Researcher: The target is deoxyuridine 5'-triphosphate nucleotidohydrolase.

Target sequence: MSINIRNQSTNELPEYATNGAAGMDIRAYLTEAVTLQPLERRLIPTGLFLEIPLGFEVQIRPRSGLAYKHGITVLNSPGTIDSDYRGEVGVLLVNLSNEAFVIENGERIAQMVVAAHEQASWKEVSELSDTDRGAGGFGSTGKH

Starting minibinder: GEEDMTLAEAYQRFNARYEAAMAEDPDGPHPELEEEFEKMLARFRPELAEGLSEEEMDALEAQ

Here is the predicted structure of the unmutated complex.
């Protein structure tokens, strides 16, 4: 699908690394490097502004290696960006490790996933339909 | 027990398990470790959110 994007950064636009990739890496847009001390949180600008089509959201997720190996994760993962948001995409990073971590301009700091969504309309009922599981838990699926 | 563990202790313990798993199977997915990391983050997220600015709280809740 096509999404309008404004790019105020010096970085290339995000792209999918492979045909099967669900997300795109996004990069920090910084005038100077940011050092995250242990337990420090910082909102990192990307210089990106999105016009997300109605019916879709963008999720901000951590990069797995950065999170697992270095303890640098997205505090609100998965962070949802609604289709009517026109502000700068920001990444709220936190350092869970006991070592300082330096974020440079252009460093890949998170991934962005475009996802379709639905809005529910409630139909309030007094009873729900039965299923094989029902309210009974285990062992309800015998056929013979 | 684990309920009394600080965030720093929890992450250090996770990281040691992650490094051991990567040494044994560097190419394989480790869904149990990914789940453990998410549970750790969810447990400590309230403490990590303390003292956030209004701008940071807006980013945390939705952009």

All structures and binding outcomes here are predicted rather than measured.

Binder Y11, in helix 1, hydrogen-bonds to the backbone of target Y68, K69 and G71 and rests against G71, L96 and S97. Would Y11F strengthen binding?

Modeller: No, predicted binding is far weaker, and no reliable complex emerges. Phenylalanine keeps the ring but lacks the hydroxyl, which suggests that those hydrogen bonds anchor the binder.

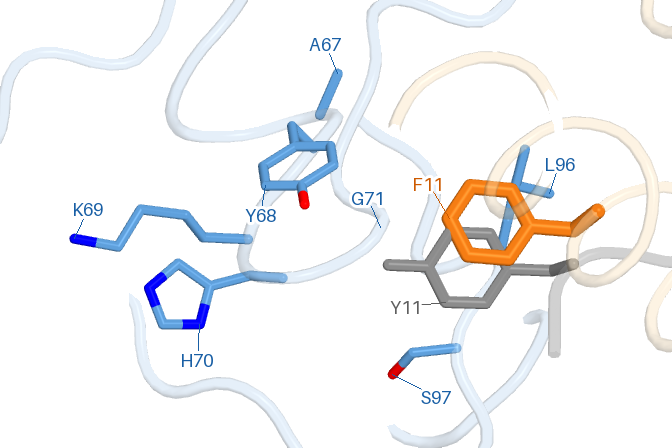
Y11F beside target Y68, K69, G71 and L96, with the old side chain gray, the new one orange and target residues blue. Throughout, dashed lines are the polar contacts of just the one model drawn; the text goes by what most predictions agree on, which may be fewer bonds.

Researcher: Binder L52 touches target R41, binder L60 meets target L75, N76 and L92, and the binder's terminal Q63 reaches target I81, Y85 and G90. Does L52V/L60Y/Q63G help or harm?

Modeller: It harms predicted binding badly. The binder's placement becomes uncertain, and no single edit can be blamed.

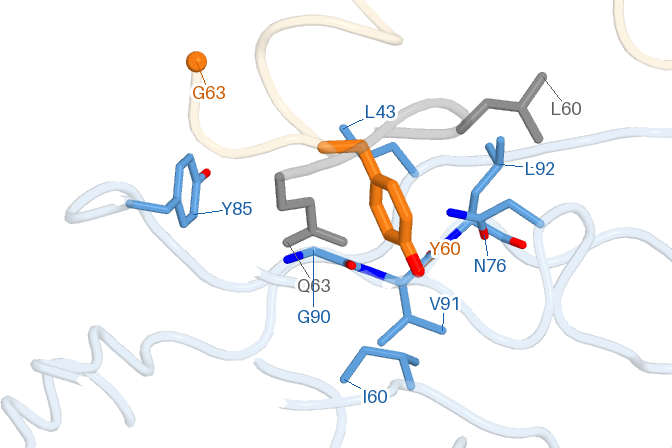
L60Y and Q63G overlaid on the earlier pose, near target N76, Y85, G90 and L92.

Researcher: In helix 1, binder L7 lies against target L39 and L96. What is the impact of L7P?

Modeller: Computed binding strength increases, and this becomes the working design. Proline keeps only target L39, but binder Y11 gains packing and a hydrogen bond with target H70, and the backbone of binder G51 bonds to target R41. Proline often suits the start of a helix and may help seat this one.

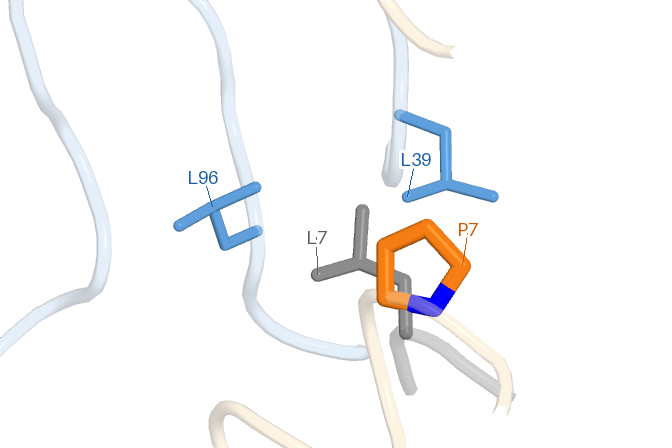
L7P beside target L39 and L96.

Researcher: Binder A10 has no steady contact, while in helix 2, L41 touches target T73 and R45 bonds to the backbone of target L75. Is A10R/L41H/R45Q worse than the working design?

Modeller: Yes, it is predicted to bind far worse, with no dependable placement. Glutamine may fall short of arginine's reach, but the other edits could matter as much.

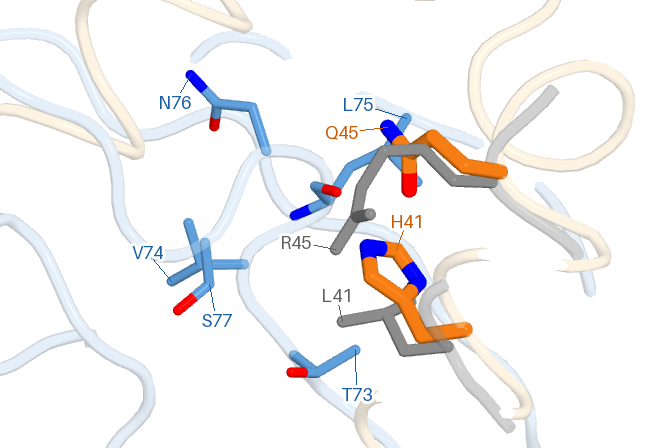
L41H and R45Q overlaid on the earlier pose, near target T73, L75 and S77.

Researcher: Binder L60, in helix 3, now contacts target N76 and L92. How would you categorise L60F?

Modeller: Affinity-enhancing in the prediction, so it is kept. The ring also reaches target L75, and the backbones of binder A59 and F60 bond to target N76, although binder G51 loses its bond. The larger hydrophobic side chain probably fills the space by the target's leucines better.

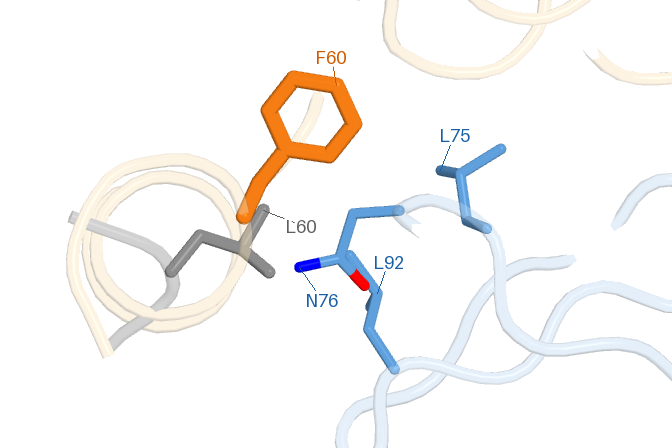
L60F beside target L75, N76 and L92.

Researcher: Binder P7 rests on target L39. What's the likely effect of P7Y?

Modeller: Likely a large loss in binding, with no trustworthy complex to inspect. Proline beats leucine and tyrosine fares badly, so a compact residue may fit best here.

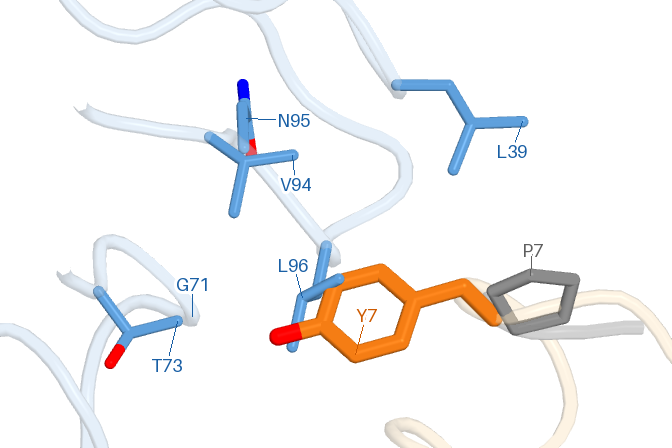
P7Y overlaid on the earlier pose, near target L39 and L96.

Researcher: Binder L48, in helix 2, nestles against target L75 and L96, and its backbone bonds to target R41. Would L48V make binding stronger?

Modeller: No, modelled binding weakens sharply, and the pose is unresolved. Valine is shorter and less suited to helices, so it may miss the target's leucines or disturb the binder's backbone.

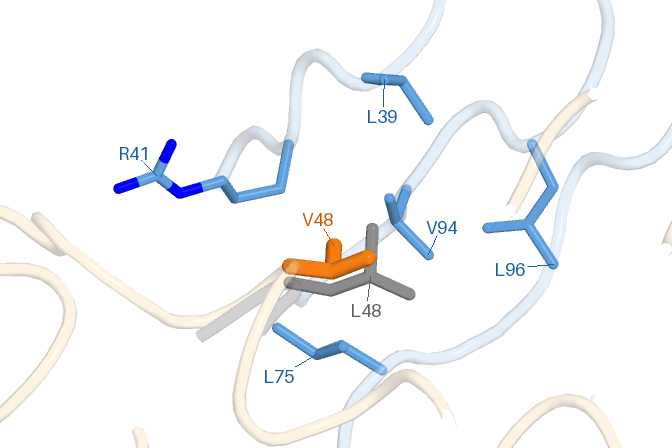
L48V beside target R41, L75 and L96.

Researcher: Binder Y18, in helix 1, leans on target Y68 and K69. Tell me plainly whether Y18V helps or harms.

Modeller: It greatly harms predicted binding, leaving no convincing arrangement. Valine presumably cannot cover the target's ring and lysine chain as tyrosine does.

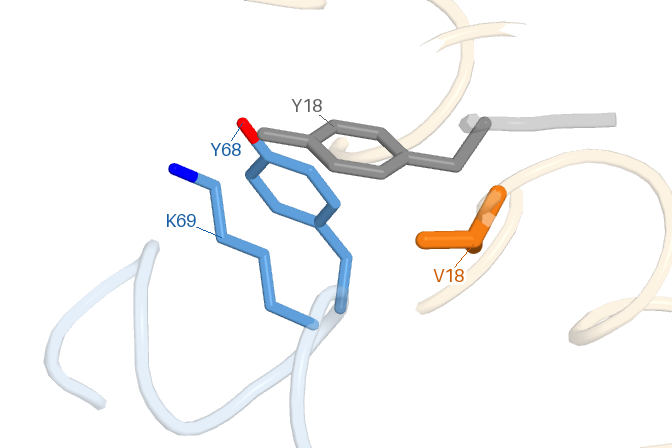
Y18V beside target Y68 and K69.

Researcher: One helical turn earlier, binder F14 also touches target Y68. Identify the impact of F14T.

Modeller: Computed binding strength drops steeply, and the new contacts cannot be assigned. Small, polar threonine probably removes aromatic packing around target Y68 and may loosen the binder's fold.

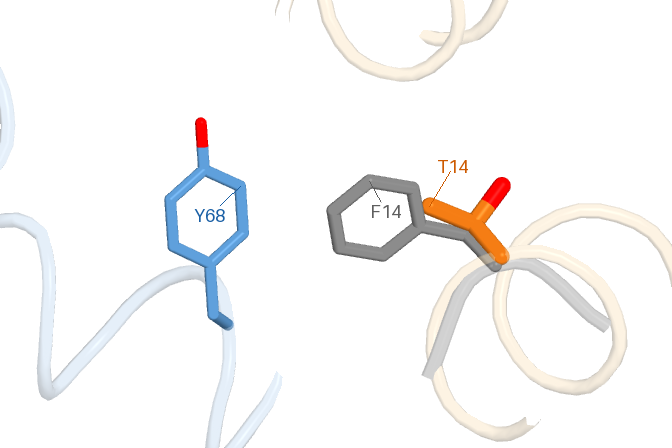
F14T beside target Y68.

Researcher: Binder Q12, in helix 1, only grazes target N98. Is the binder worse after Q12A?

Modeller: No, it is expected to bind about the same. Alanine makes no lasting contact, and there seems little to lose here. The working design keeps Q12.

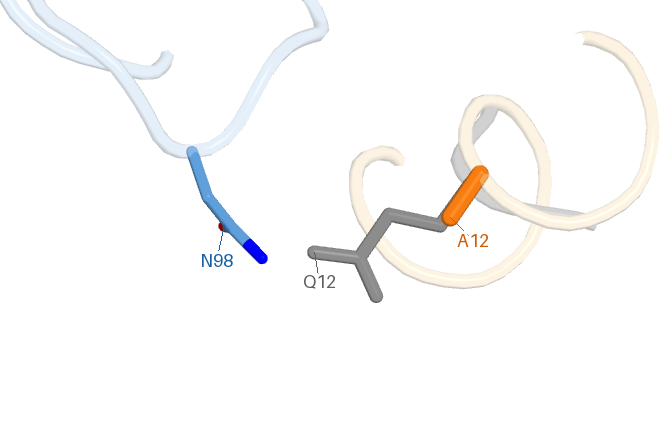
Q12A beside target N98.

Researcher: Binder A8, on the same helix, just brushes target L39 and L96. Which category does A8Q fall into?

Modeller: It is modelled as affinity-enhancing and is carried forward. Glutamine lies against target L39 and N98 and hydrogen-bonds to N98 and the backbone of S97. Its length and amide appear to engage polar groups beyond alanine's reach.

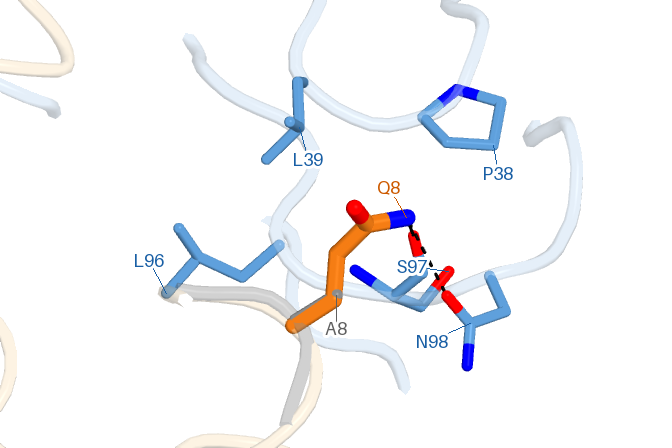
A8Q beside target L39, S97 and N98.

Researcher: Binder A62, at the end of helix 3, hardly reaches target T80. What should I expect from A62N?

Modeller: Likely no real change, so the working design stands. Asparagine also only skims target T80. Binder Q63 gains a backbone hydrogen bond to target N76 but loses contact with Y85, perhaps an even trade.

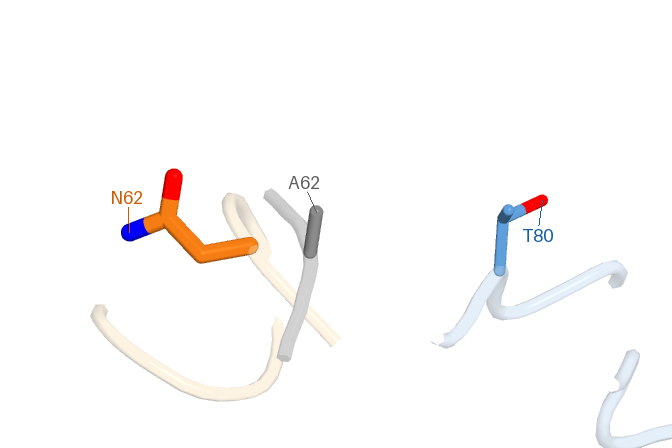
A62N beside target T80.

Researcher: Binder F37, in helix 2, sits against target A67, Y68, T73 and L96. If the binder carried F37R, would binding get stronger?

Modeller: No, it is predicted to weaken severely, with no settled binding mode. Burying a charge against this largely nonpolar patch is probably costly.

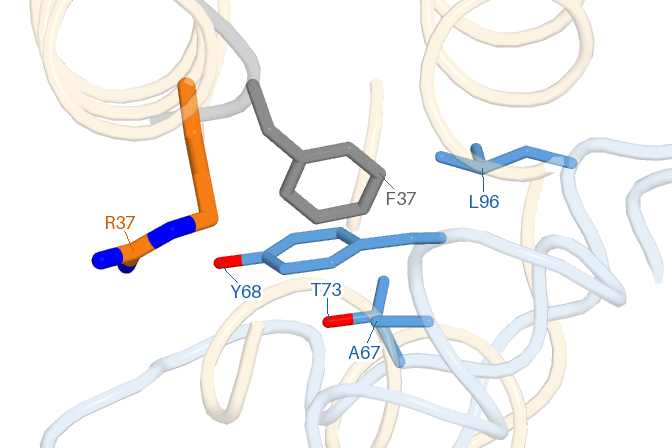
F37R overlaid on the earlier pose, near target A67, Y68, T73 and L96.

Researcher: Binder F37 covers that patch, while L52, in a loop, touches target R41 and E55, in helix 3, touches target L43. Does F37L/L52M/E55Y help or harm?

Modeller: It does large harm to computed binding. Binder M52 and Y55 keep their partners, but L37 scarcely reaches the patch, and binder Y11 loses packing with target Y68 and bonds to K69 and H70. Added contacts with target L75 and R41 do not compensate. Losing the ring is a plausible cause, though this variant does not isolate it.

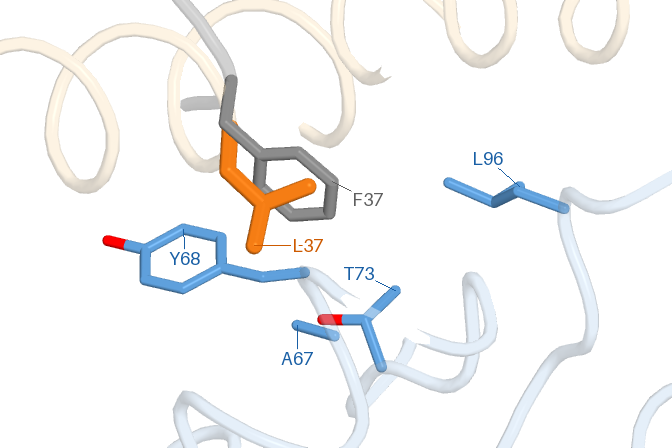
F37L beside target A67, Y68, T73 and L96.

Researcher: Binder A49, in helix 2, lightly touches target R41 and L75. How does A49Y affect binding strength?

Modeller: Predicted strength decreases. Tyrosine settles against target L75, but binder E55 and A59 lose target L43, and binder E56 loses target L92. The added bulk may push helix 3 away.

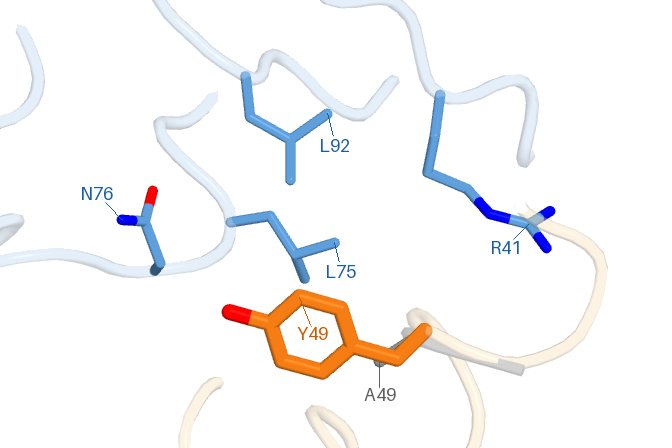
A49Y beside target R41, L75 and L92.

Researcher: Binder E55 and A59 contact target L43, the A59 backbone bonds to target N76, and binder A62 grazes target T80. Is E55D/A59V/A62N worse than the working design?

Modeller: No, it is predicted to bind better, and all three edits are kept. Binder V59 retains alanine's contacts, while D55 and N62 touch the target only faintly. Binder F60 loses its bond to target N76, and Q63 loses target T80 and I81. The contacts don't explain the gain. A62N alone changes little, which points to the other edits or the combination.

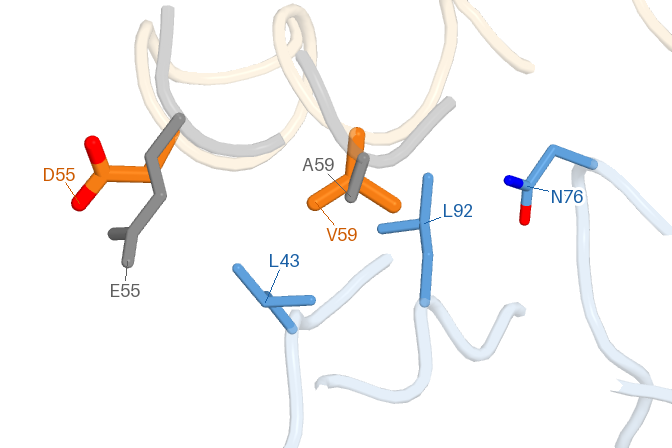
A59V and E55D beside target L43, N76 and L92.

Researcher: Binder F37 still meets target A67, Y68, T73 and L96. Categorise F37V.

Modeller: Strongly affinity-reducing in the prediction. Valine keeps only target T73. Despite new packing elsewhere along helix 2, binder Q8 loses target L39 and its bond to N98, and binder Y11 loses its bond to target G71. Taken with the arginine and leucine variants, this suggests that the patch needs a broad, uncharged ring.

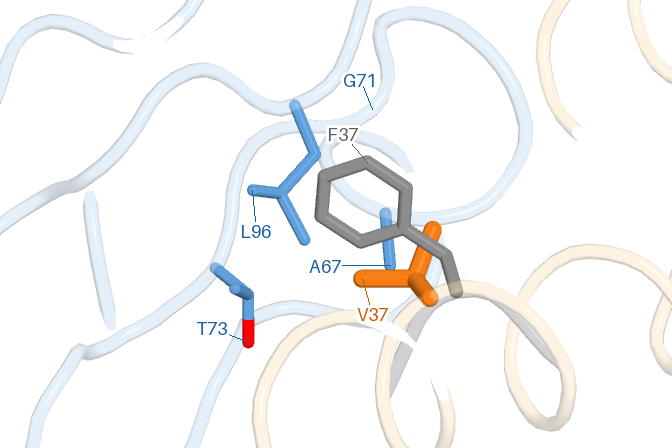
F37V with the old binder overlaid on the new pose, near target A67, T73 and L96.

Researcher: Which design ranks best overall?

Modeller: The one carrying L7P/A8Q/E55D/A59V/L60F/A62N. It is predicted to bind far better than the start, with a confidently modelled interface.

Its sequence: GEEDMTPQEAYQRFNARYEAAMAEDPDGPHPELEEEFEKMLARFRPELAEGLSEDEMDVFENQ

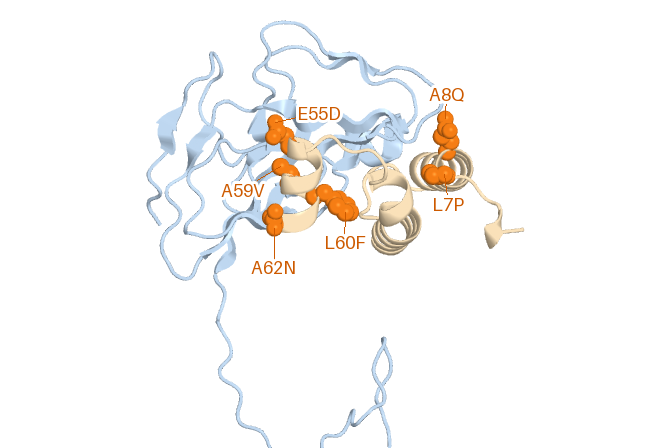
The final complex, with the target pale blue, the binder pale orange and side chains that differ from the start as orange spheres.

Researcher: What does this target want from a binder?

Modeller: The predictions favor aromatic rings at binder positions 14, 18 and 37 around target Y68, and a tyrosine at 11 whose hydroxyl can reach the target's backbone. Near target L75, they favor leucine at binder position 48 and phenylalanine at 60. Helix 1 does best with compact proline at 7 and hydrogen-bonding glutamine at 8. Support for binder L41, R45, D55 and V59 comes only from combined edits.

They disfavor shrinking those aromatic residues or L48, removing the Y11 hydroxyl, placing arginine at 37, and putting bulky tyrosine at 7 or 49.